User: The target is an OmpR/PhoB-type domain-containing protein from Actinomycetota: MYFSILGALEMTQDDRVCTPTAPKVRWTLALLLVRANHIVGMDAIIEELWGNESPRSAVTTAQTYIYQLRKCFERESAGGPESSPLETRPPGYLMRLERDQLDANVFEHLVAEGKALLDDGRPEQAAQCLRRALGLWRGPALANITPGRLLEAHVAHLEEMRIRAIELRIQAESVLGRHREMIPELRSLVAAHPLNEWLHGRLIDALHRAGRRGEALMAYQNLRETLSEELGLEPSGELQRLQRQVLTAGQAPVSRDAARVPVGALAR

The starting binder is a nanobody, numbered sequentially along its chain: QVQLQESGGGLVQAGGSLRLSCAASGSIGRIKSWGWYRQAPGKQREFVAISIFRWKYYAGSVKGRFTISRDNAKNTVYLQMNSLEPEDTAVYYCNVFYDSKIYWGQGTQVTVSA

Predicted structure:
Amino acid sequence: MYFSILGALEMTQDDRVCTPTAPKVRWTLALLLVRANHIVGMDAIIEELWGNESPRSAVTTAQTYIYQLRKCFERESAGGPESSPLETRPPGYLMRLERDQLDANVFEHLVAEGKALLDDGRPEQAAQCLRRALGLWRGPALANITPGRLLEAHVAHLEEMRIRAIELRIQAESVLGRHREMIPELRSLVAAHPLNEWLHGRLIDALHRAGRRGEALMAYQNLRETLSEELGLEPSGELQRLQRQVLTAGQAPVSRDAARVPVGALAR
Amino acid sequence: QVQLQESGGGLVQAGGSLRLSCAASGSIGRIKSWGWYRQAPGKQREFVAISIFRWKYYAGSVKGRFTISRDNAKNTVYLQMNSLEPEDTAVYYCNVFYDSKIYWGQGTQVTVSA
Repeated sequence: MYFSILGALEMTQDDRVCTPTAPKVRWTLALLLVRANHIVGMDAIIEELWGNESPRSAVTTAQTYIYQLRKCFERESAGGPESSPLETRPPGYLMRLERDQLDANVFEHLVAEGKALLDDGRPEQAAQCLRRALGLWRGPALANITPGRLLEAHVAHLEEMRIRAIELRIQAESVLGRHREMIPELRSLVAAHPLNEWLHGRLIDALHRAGRRGEALMAYQNLRETLSEELGLEPSGELQRLQRQVLTAGQAPVSRDAARVPVGALAR
Repeated sequence: QVQLQESGGGLVQAGGSLRLSCAASGSIGRIKSWGWYRQAPGKQREFVAISIFRWKYYAGSVKGRFTISRDNAKNTVYLQMNSLEPEDTAVYYCNVFYDSKIYWGQGTQVTVSA
């Protein structure tokens, strides 16, 4: 039995989709999944589902959702209640999972491995690992759940980890000198993340190394205007140094040795 | 701390087969990520096969000829190499990702003669 939350919540058994159809049951499952292998108290379930406006029947209603989840797991398993991943553990419930039963855990493992490969000086292997991590995403985290306070925080965490994985992959591919190939993706990324100076720095550097000096300078000016208008800030010192490098480099493409300029340092 | 020991390399004729083994030892729990990589003389180390949780991935150049497998009870990963070609000649390395670190074996030489 496998669970996916890097997108719409899905439950699969033997390659068959068997996701609970009732919205409140899916919502309860989502909370149990993001806190897998930890006791989720009844108070946490009630807070997530109703916030400060819980009904008098909240405990009984939440217990009904737990019952419906258990029935769903029994239907999909030949082993009955003993094989159920959902355990009663006062003051709440525990969803017991192996790490590979949840796509978010596999994603986190692959991102950590990709970072370790990059730190070990293996950028090709790191890039491949991080592409696999990012390939687990099917859309916005928990796209079919309207999150309460607890799930909202976890969704934000997952989306931040997604951005971190993208940055690590770009860093790995930059070390490999794949600047020209990244330009279309980098343009899309800066449009989606207009205040992310590190991504803009990677676009400017990639344009410069491809011999597209005028476009690199325009990308810097667009960033400067956006930061000034939205935040009242100037670009970082690293980005100002990158602009000066573009202005003084002449018309020729930058050599492969310059591909090792630490663009990551420009964002840090 | 993880220590890795490869074995099973050697000289084989084109079209032959070899099975590489890599045993992990040390004070360790269950390893989730195992890899095989190779490095030909004067070339960069390249990906061959990975076993990550329930998934297996292969380089295009070895898919259908090579099979990665593991024995969790023995903390050992295997690479079955069939239909070997002279282009498969390299030092083969295993690695693991464990406790936020990459650990590499010493490598084993595979030589495929024409």

Expert: All structures and outcomes here are computed predictions, not measurements.

User: Does lysine in place of the binder's Phe53, with isoleucine in place of Phe97, reduce affinity for the target?

Expert: Yes, predicted affinity falls sharply. Phe53 in CDR2 rests against the target's Arg99, Asp100, Val106 and His109, while Phe97 in CDR3 covers its helical His109, Ala112, Glu113 and Ala116. The variant cannot be placed reliably. Losing broad aromatic surfaces may be the cause, but neither change is isolated. The start remains the running best.

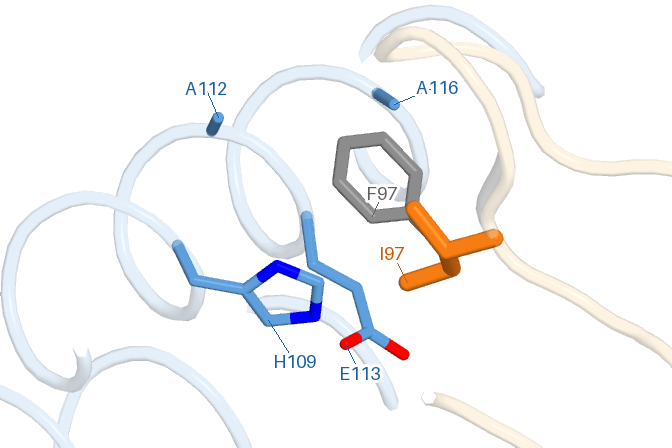
Isoleucine (orange) in place of Phe97 (gray) is overlaid on the earlier pose beside target His109, Ala112, Glu113 and Ala116 (blue). These views use one predicted model apiece and draw its polar contacts as dashes; the discussion ignores those that don't recur across predictions.

User: Describe how a candidate with only leucine in place of Phe97 binds compared with the running best.

Expert: It is predicted to bind far more weakly and is dropped. Its position on the target is uncertain. Leucine is hydrophobic too, so the helical patch probably needs the reach and flat face of a ring.

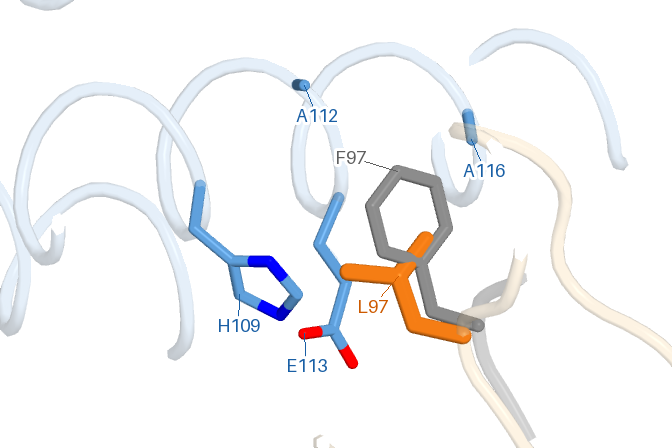
Leucine in place of Phe97 is overlaid on the earlier pose beside target His109, Ala112, Glu113 and Ala116.

User: Tell me whether isoleucine in place of the binder's Lys32, with aspartate in place of its Ser100, improves affinity.

Expert: Yes, predicted affinity improves greatly, making this the running best. Lys32 in CDR1 only grazes the target's His109, whereas isoleucine packs against it. The binder's new Asp100 in CDR3 stays peripheral, brushing target Ala112 as well as Ala116. The binder also shifts, bringing its Ile102 against target Asp120. Nonpolar packing on the histidine ring may help, as may the more negative charge, but the two changes share the credit.

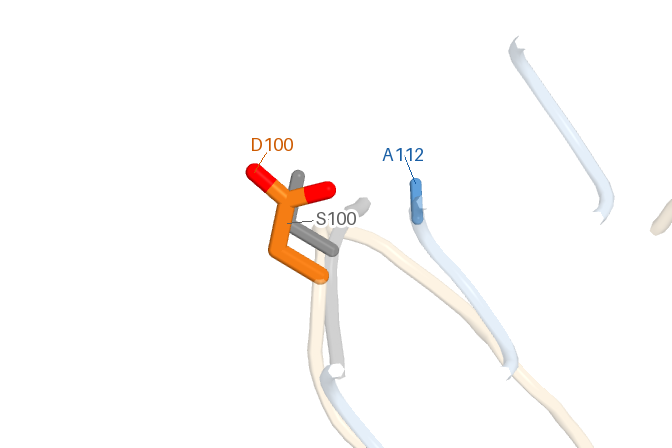
Aspartate in place of Ser100 is shown with target Ala112.

User: Does arginine in place of Ser33 reduce affinity?

Expert: Yes, by a large predicted margin, so serine stays. This CDR1 residue hydrogen-bonds to the target's His109 and Glu113. Arginine could in principle pair with the glutamate, yet no dependable complex emerges, suggesting that the site suits a short hydroxyl side chain.

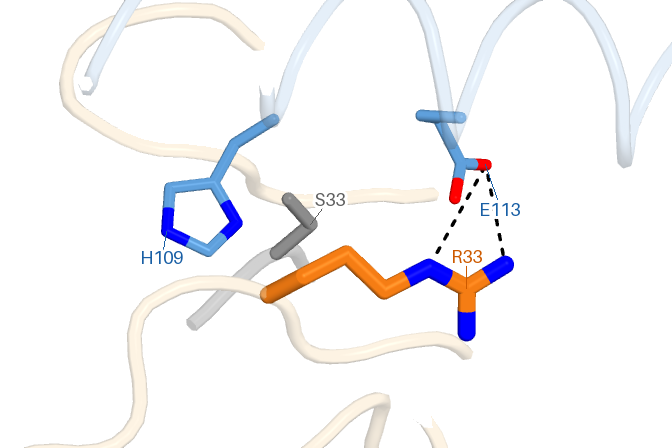
Arginine in place of Ser33 is shown with target His109 and Glu113.

User: How does binding compare with aspartate in place of Ser33 and leucine in place of Phe97?

Expert: It is modelled as far weaker than the running best, and neither change is kept. The new contacts are unknown. Aspartate would put negative charge near target Glu113, where serine makes a hydrogen bond, but leucine is already damaging alone, so aspartate's own cost is unclear.

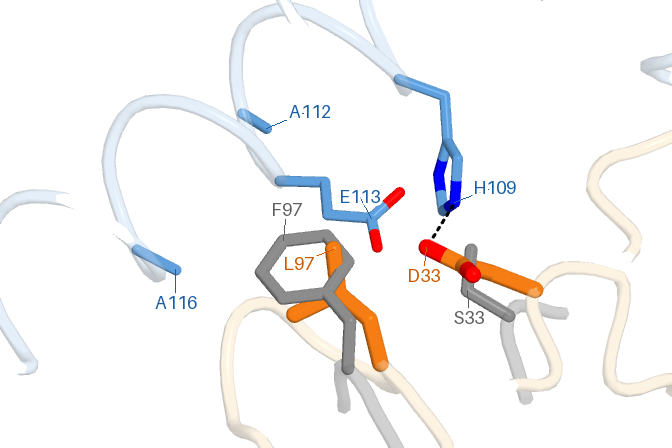
Aspartate in place of Ser33 and leucine in place of Phe97 appear with target His109, Ala112, Glu113 and Ala116.

User: Does affinity improve with tyrosine in place of both Ile52 and Phe53?

Expert: No, predicted affinity drops steeply, and the running best stands. In CDR2, Ile52 touches target Leu110, and Phe53 lies on the neighboring patch around Val106. The changes add bulk and two hydroxyls, which may be hard to accommodate, though there is no trustworthy pose to show this.

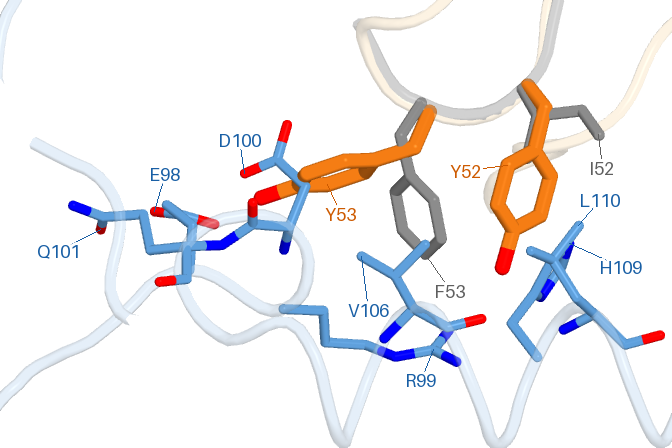
Tyrosines in place of Ile52 and Phe53 are overlaid on the earlier pose near target Arg99, Asp100, Val106, His109 and Leu110.

User: Does tryptophan in place of Arg54 reduce affinity?

Expert: Yes, the computed loss is large, so arginine stays. In the running best, this CDR2 residue forms a salt bridge with the target's Asp100 and hydrogen-bonds to its backbone. Tryptophan cannot supply the charge, and the candidate finds no convincing fit. This version of the binder may depend on that anchor.

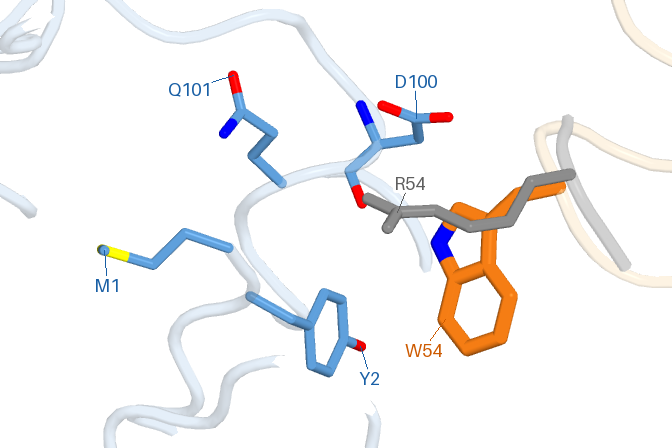
Tryptophan in place of Arg54 is overlaid on the earlier pose near target Met1, Tyr2, Asp100 and Gln101.

User: Describe binding with histidine in place of Ser33 and glutamine in place of Phe53.

Expert: It is expected to be much weaker, and both changes are discarded. With no reliable structure, the causes are inferences: histidine may crowd the serine's partners, target His109 and Glu113, while glutamine gives up aromatic packing around target Val106.

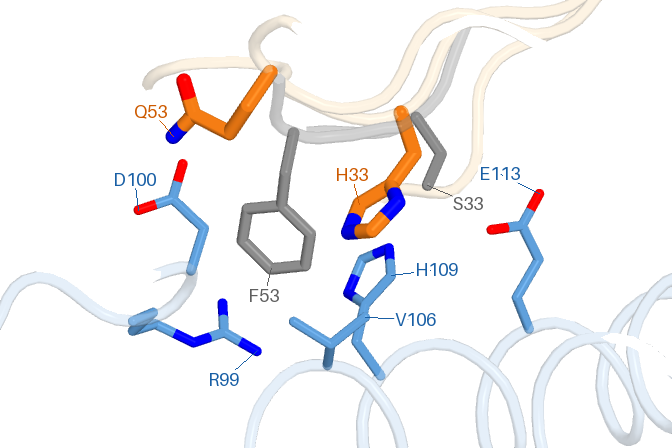
Histidine in place of Ser33 and glutamine in place of Phe53 are overlaid on the earlier pose near target Arg99, Asp100, Val106, His109 and Glu113.

User: Tell me whether lysine in place of Arg54, with valine in place of Ile102, improves affinity.

Expert: No, predicted affinity drops, so neither carries forward. Lysine still touches target Asp100 and bonds to it through the binder's backbone, but the salt bridge disappears. In CDR3, the shorter valine keeps target Ala116 and Leu117 but misses Asp120. Elsewhere, binder Trp55 leaves target Asp100, and binder Ile52 gains target His109. Reduced reach at either changed position could explain the decline.

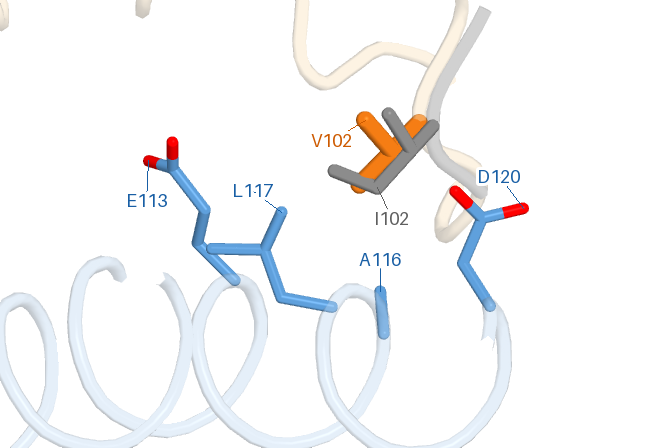
Valine in place of Ile102 is shown with target Glu113, Ala116, Leu117 and Asp120.

User: Does aspartate in place of Tyr57 reduce affinity?

Expert: No, it raises predicted affinity, and this becomes the running best. Tyr57 in CDR2 lies against target Arg132. Aspartate keeps that contact and adds a salt bridge, the likely source of the gain. The binder's Ser33, Gln44 and Phe47 also add contacts with target His109, Glu124 and Gln128, respectively, while its Phe53 loses His109 and its Ile102 loses Asp120.

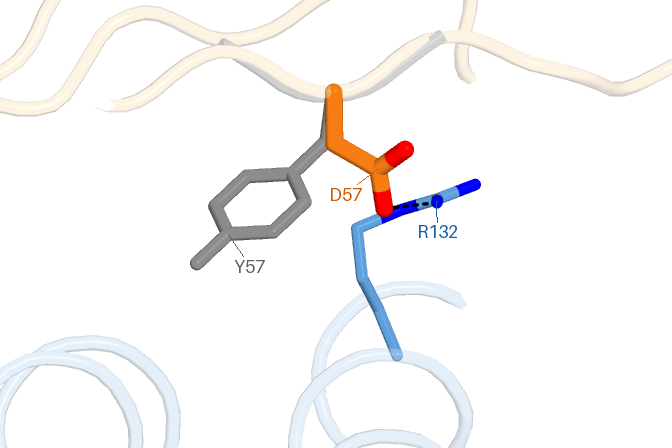
Aspartate in place of Tyr57 appears beside target Arg132, with the old binder overlaid on the new pose.

User: How does a candidate with aspartate in place of Ile50 and glutamine in place of Phe53 bind?

Expert: Far more weakly, by prediction, so it is set aside. Ile50 in CDR2 skims the target's Leu110, Glu113 and Arg132, and Phe53 packs against its Arg99 and Asp100. The candidate sits differently, and neither new residue holds a consistent contact. Two polar replacements may remove too much hydrophobic surface.

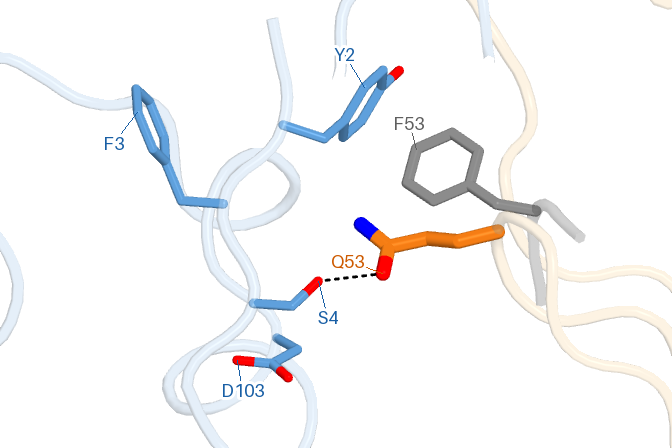
Glutamine in place of Phe53 appears with target Tyr2, Phe3, Ser4 and Asp103, with the old binder overlaid on the new pose.

User: Does affinity improve with tryptophan in place of Arg54 and valine in place of Tyr58?

Expert: No, predicted affinity is about steady, and the running best is unchanged. Tryptophan loses the salt bridge to target Asp100 but keeps a backbone hydrogen bond to it. Either residue at CDR2 position 58 only brushes target Arg132. Tryptophan's earlier penalty therefore depends on context. Binder Asp57 may now provide another anchor, although valine could also contribute.

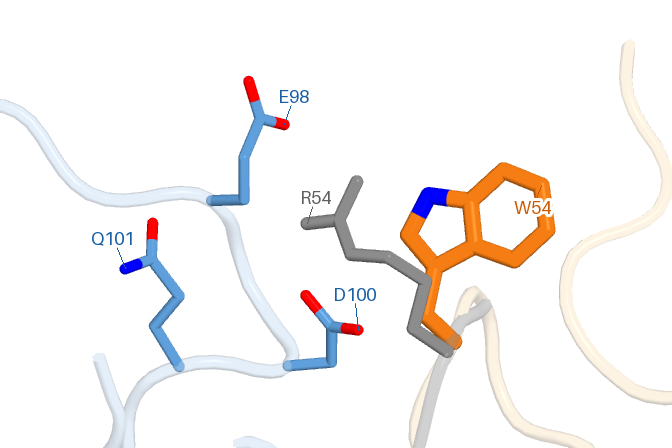
Tryptophan in place of Arg54 is shown with target Glu98, Asp100 and Gln101.

User: Does asparagine in place of Ile102 reduce affinity?

Expert: No, it leaves computed affinity roughly as is, and isoleucine stays. Isoleucine packs against target Glu113, Ala116 and Leu117. Asparagine retains Leu117 and hydrogen-bonds to the backbone of Glu113, while binder Trp104 loses its hydrogen bond to target Asp120. The gains and losses plausibly cancel.

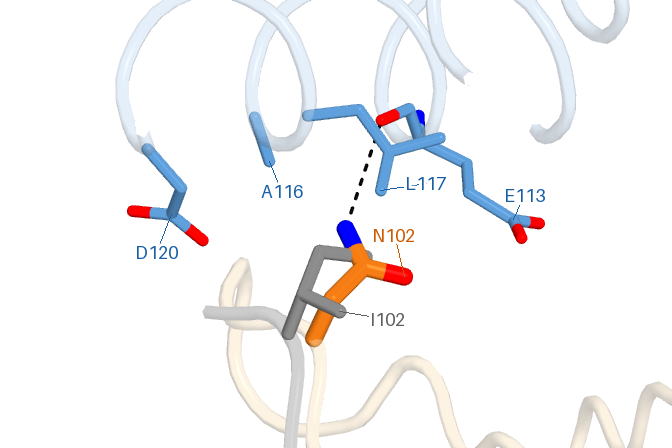
Asparagine in place of Ile102 is shown with target Glu113, Ala116, Leu117 and Asp120.

User: Describe binding with phenylalanine in place of Ile52 and tyrosine in place of Phe53.

Expert: It is predicted to be tighter, and this becomes the running best. Ile52 touches target His109 and Leu110, whereas phenylalanine spans Arg99, Asp100, Val106 and His109. Tyr53 preserves the packing on target Arg99 and Asp100. The wider coverage seems to outweigh binder Ile32 leaving target His109 and binder Trp104 leaving target Leu117. The contrast with the double tyrosine suggests that a hydroxyl fits poorly at position 52, though that candidate also lacks Asp57.

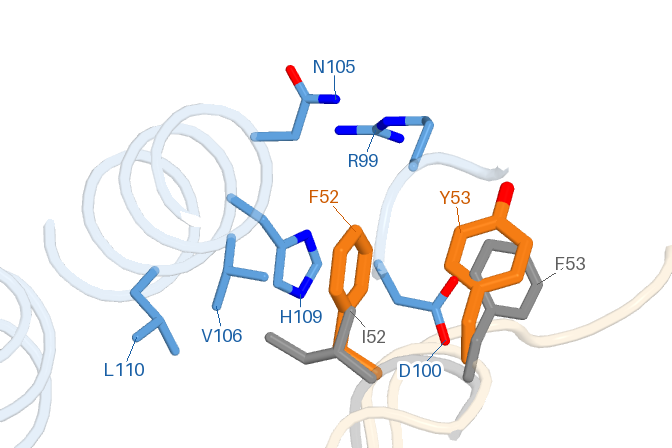
Phenylalanine in place of Ile52 and tyrosine in place of Phe53 appear with target Arg99, Asp100, Val106, His109 and Leu110.

User: Tell me whether tryptophan in place of Phe52, with glutamine in place of Phe97, improves affinity.

Expert: No, predicted affinity falls heavily, and neither is adopted. Both phenylalanines pack around target His109, and without them the binder has no clear placement. Tryptophan may be too large, but losing Phe97 could be enough by itself.

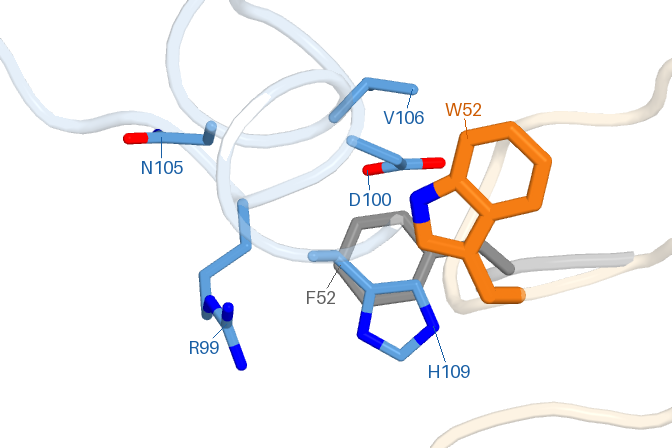
Tryptophan in place of Phe52 is overlaid on the earlier pose near target Arg99, Asp100, Asn105, Val106 and His109.

User: Which design is best overall, and what does this target want from a binder?

Expert: The best carries Ile32, Phe52, Tyr53, Asp57 and Asp100, and is predicted to bind far better than the start, with a confidently modelled interface: QVQLQESGGGLVQAGGSLRLSCAASGSIGRIISWGWYRQAPGKQREFVAISFYRWKDYAGSVKGRFTISRDNAKNTVYLQMNSLEPEDTAVYYCNVFYDDKIYWGQGTQVTVSA

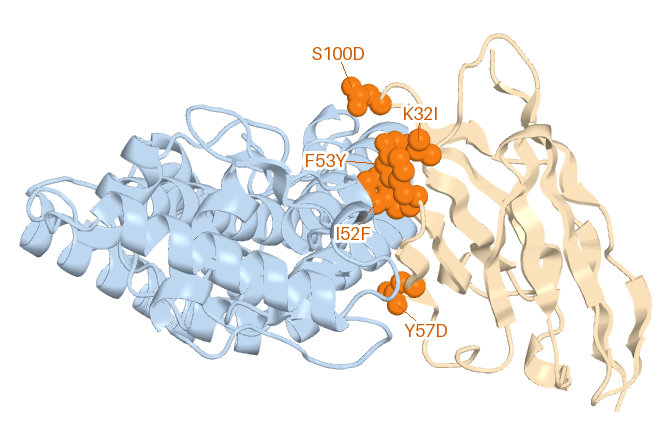
The final complex shows the target in pale blue and the binder in pale orange, with side chains that differ from the start as orange spheres.

The predictions favor aromatic packing around the target's His109: binder Phe97 on the Ala112 and Ala116 side, Phe52 toward Val106, and phenylalanine or tyrosine at 53 against Arg99 and Asp100. They also favor a small hydrogen-bonding serine at binder position 33 and aspartate at 57 beside target Arg132, although the final model shows packing there without the salt bridge. The binder's Ile32 and Asp100 are supported only as a pair.

Binder Trp55 covers target Tyr2, Val106 and Leu110, and framework residues including Phe47 and Trp104 meet the target between Asp120 and Arg132, but no candidate tests them. Binder position 102 accepts isoleucine or asparagine, and arginine is the safer choice at 54.

The predictions argue against giving up the ring at 97 or putting a long, charged side chain at 33. Lysine or glutamine at 53, aspartate at 50, and tyrosine or tryptophan at 52 also look risky, though that evidence comes only from paired changes.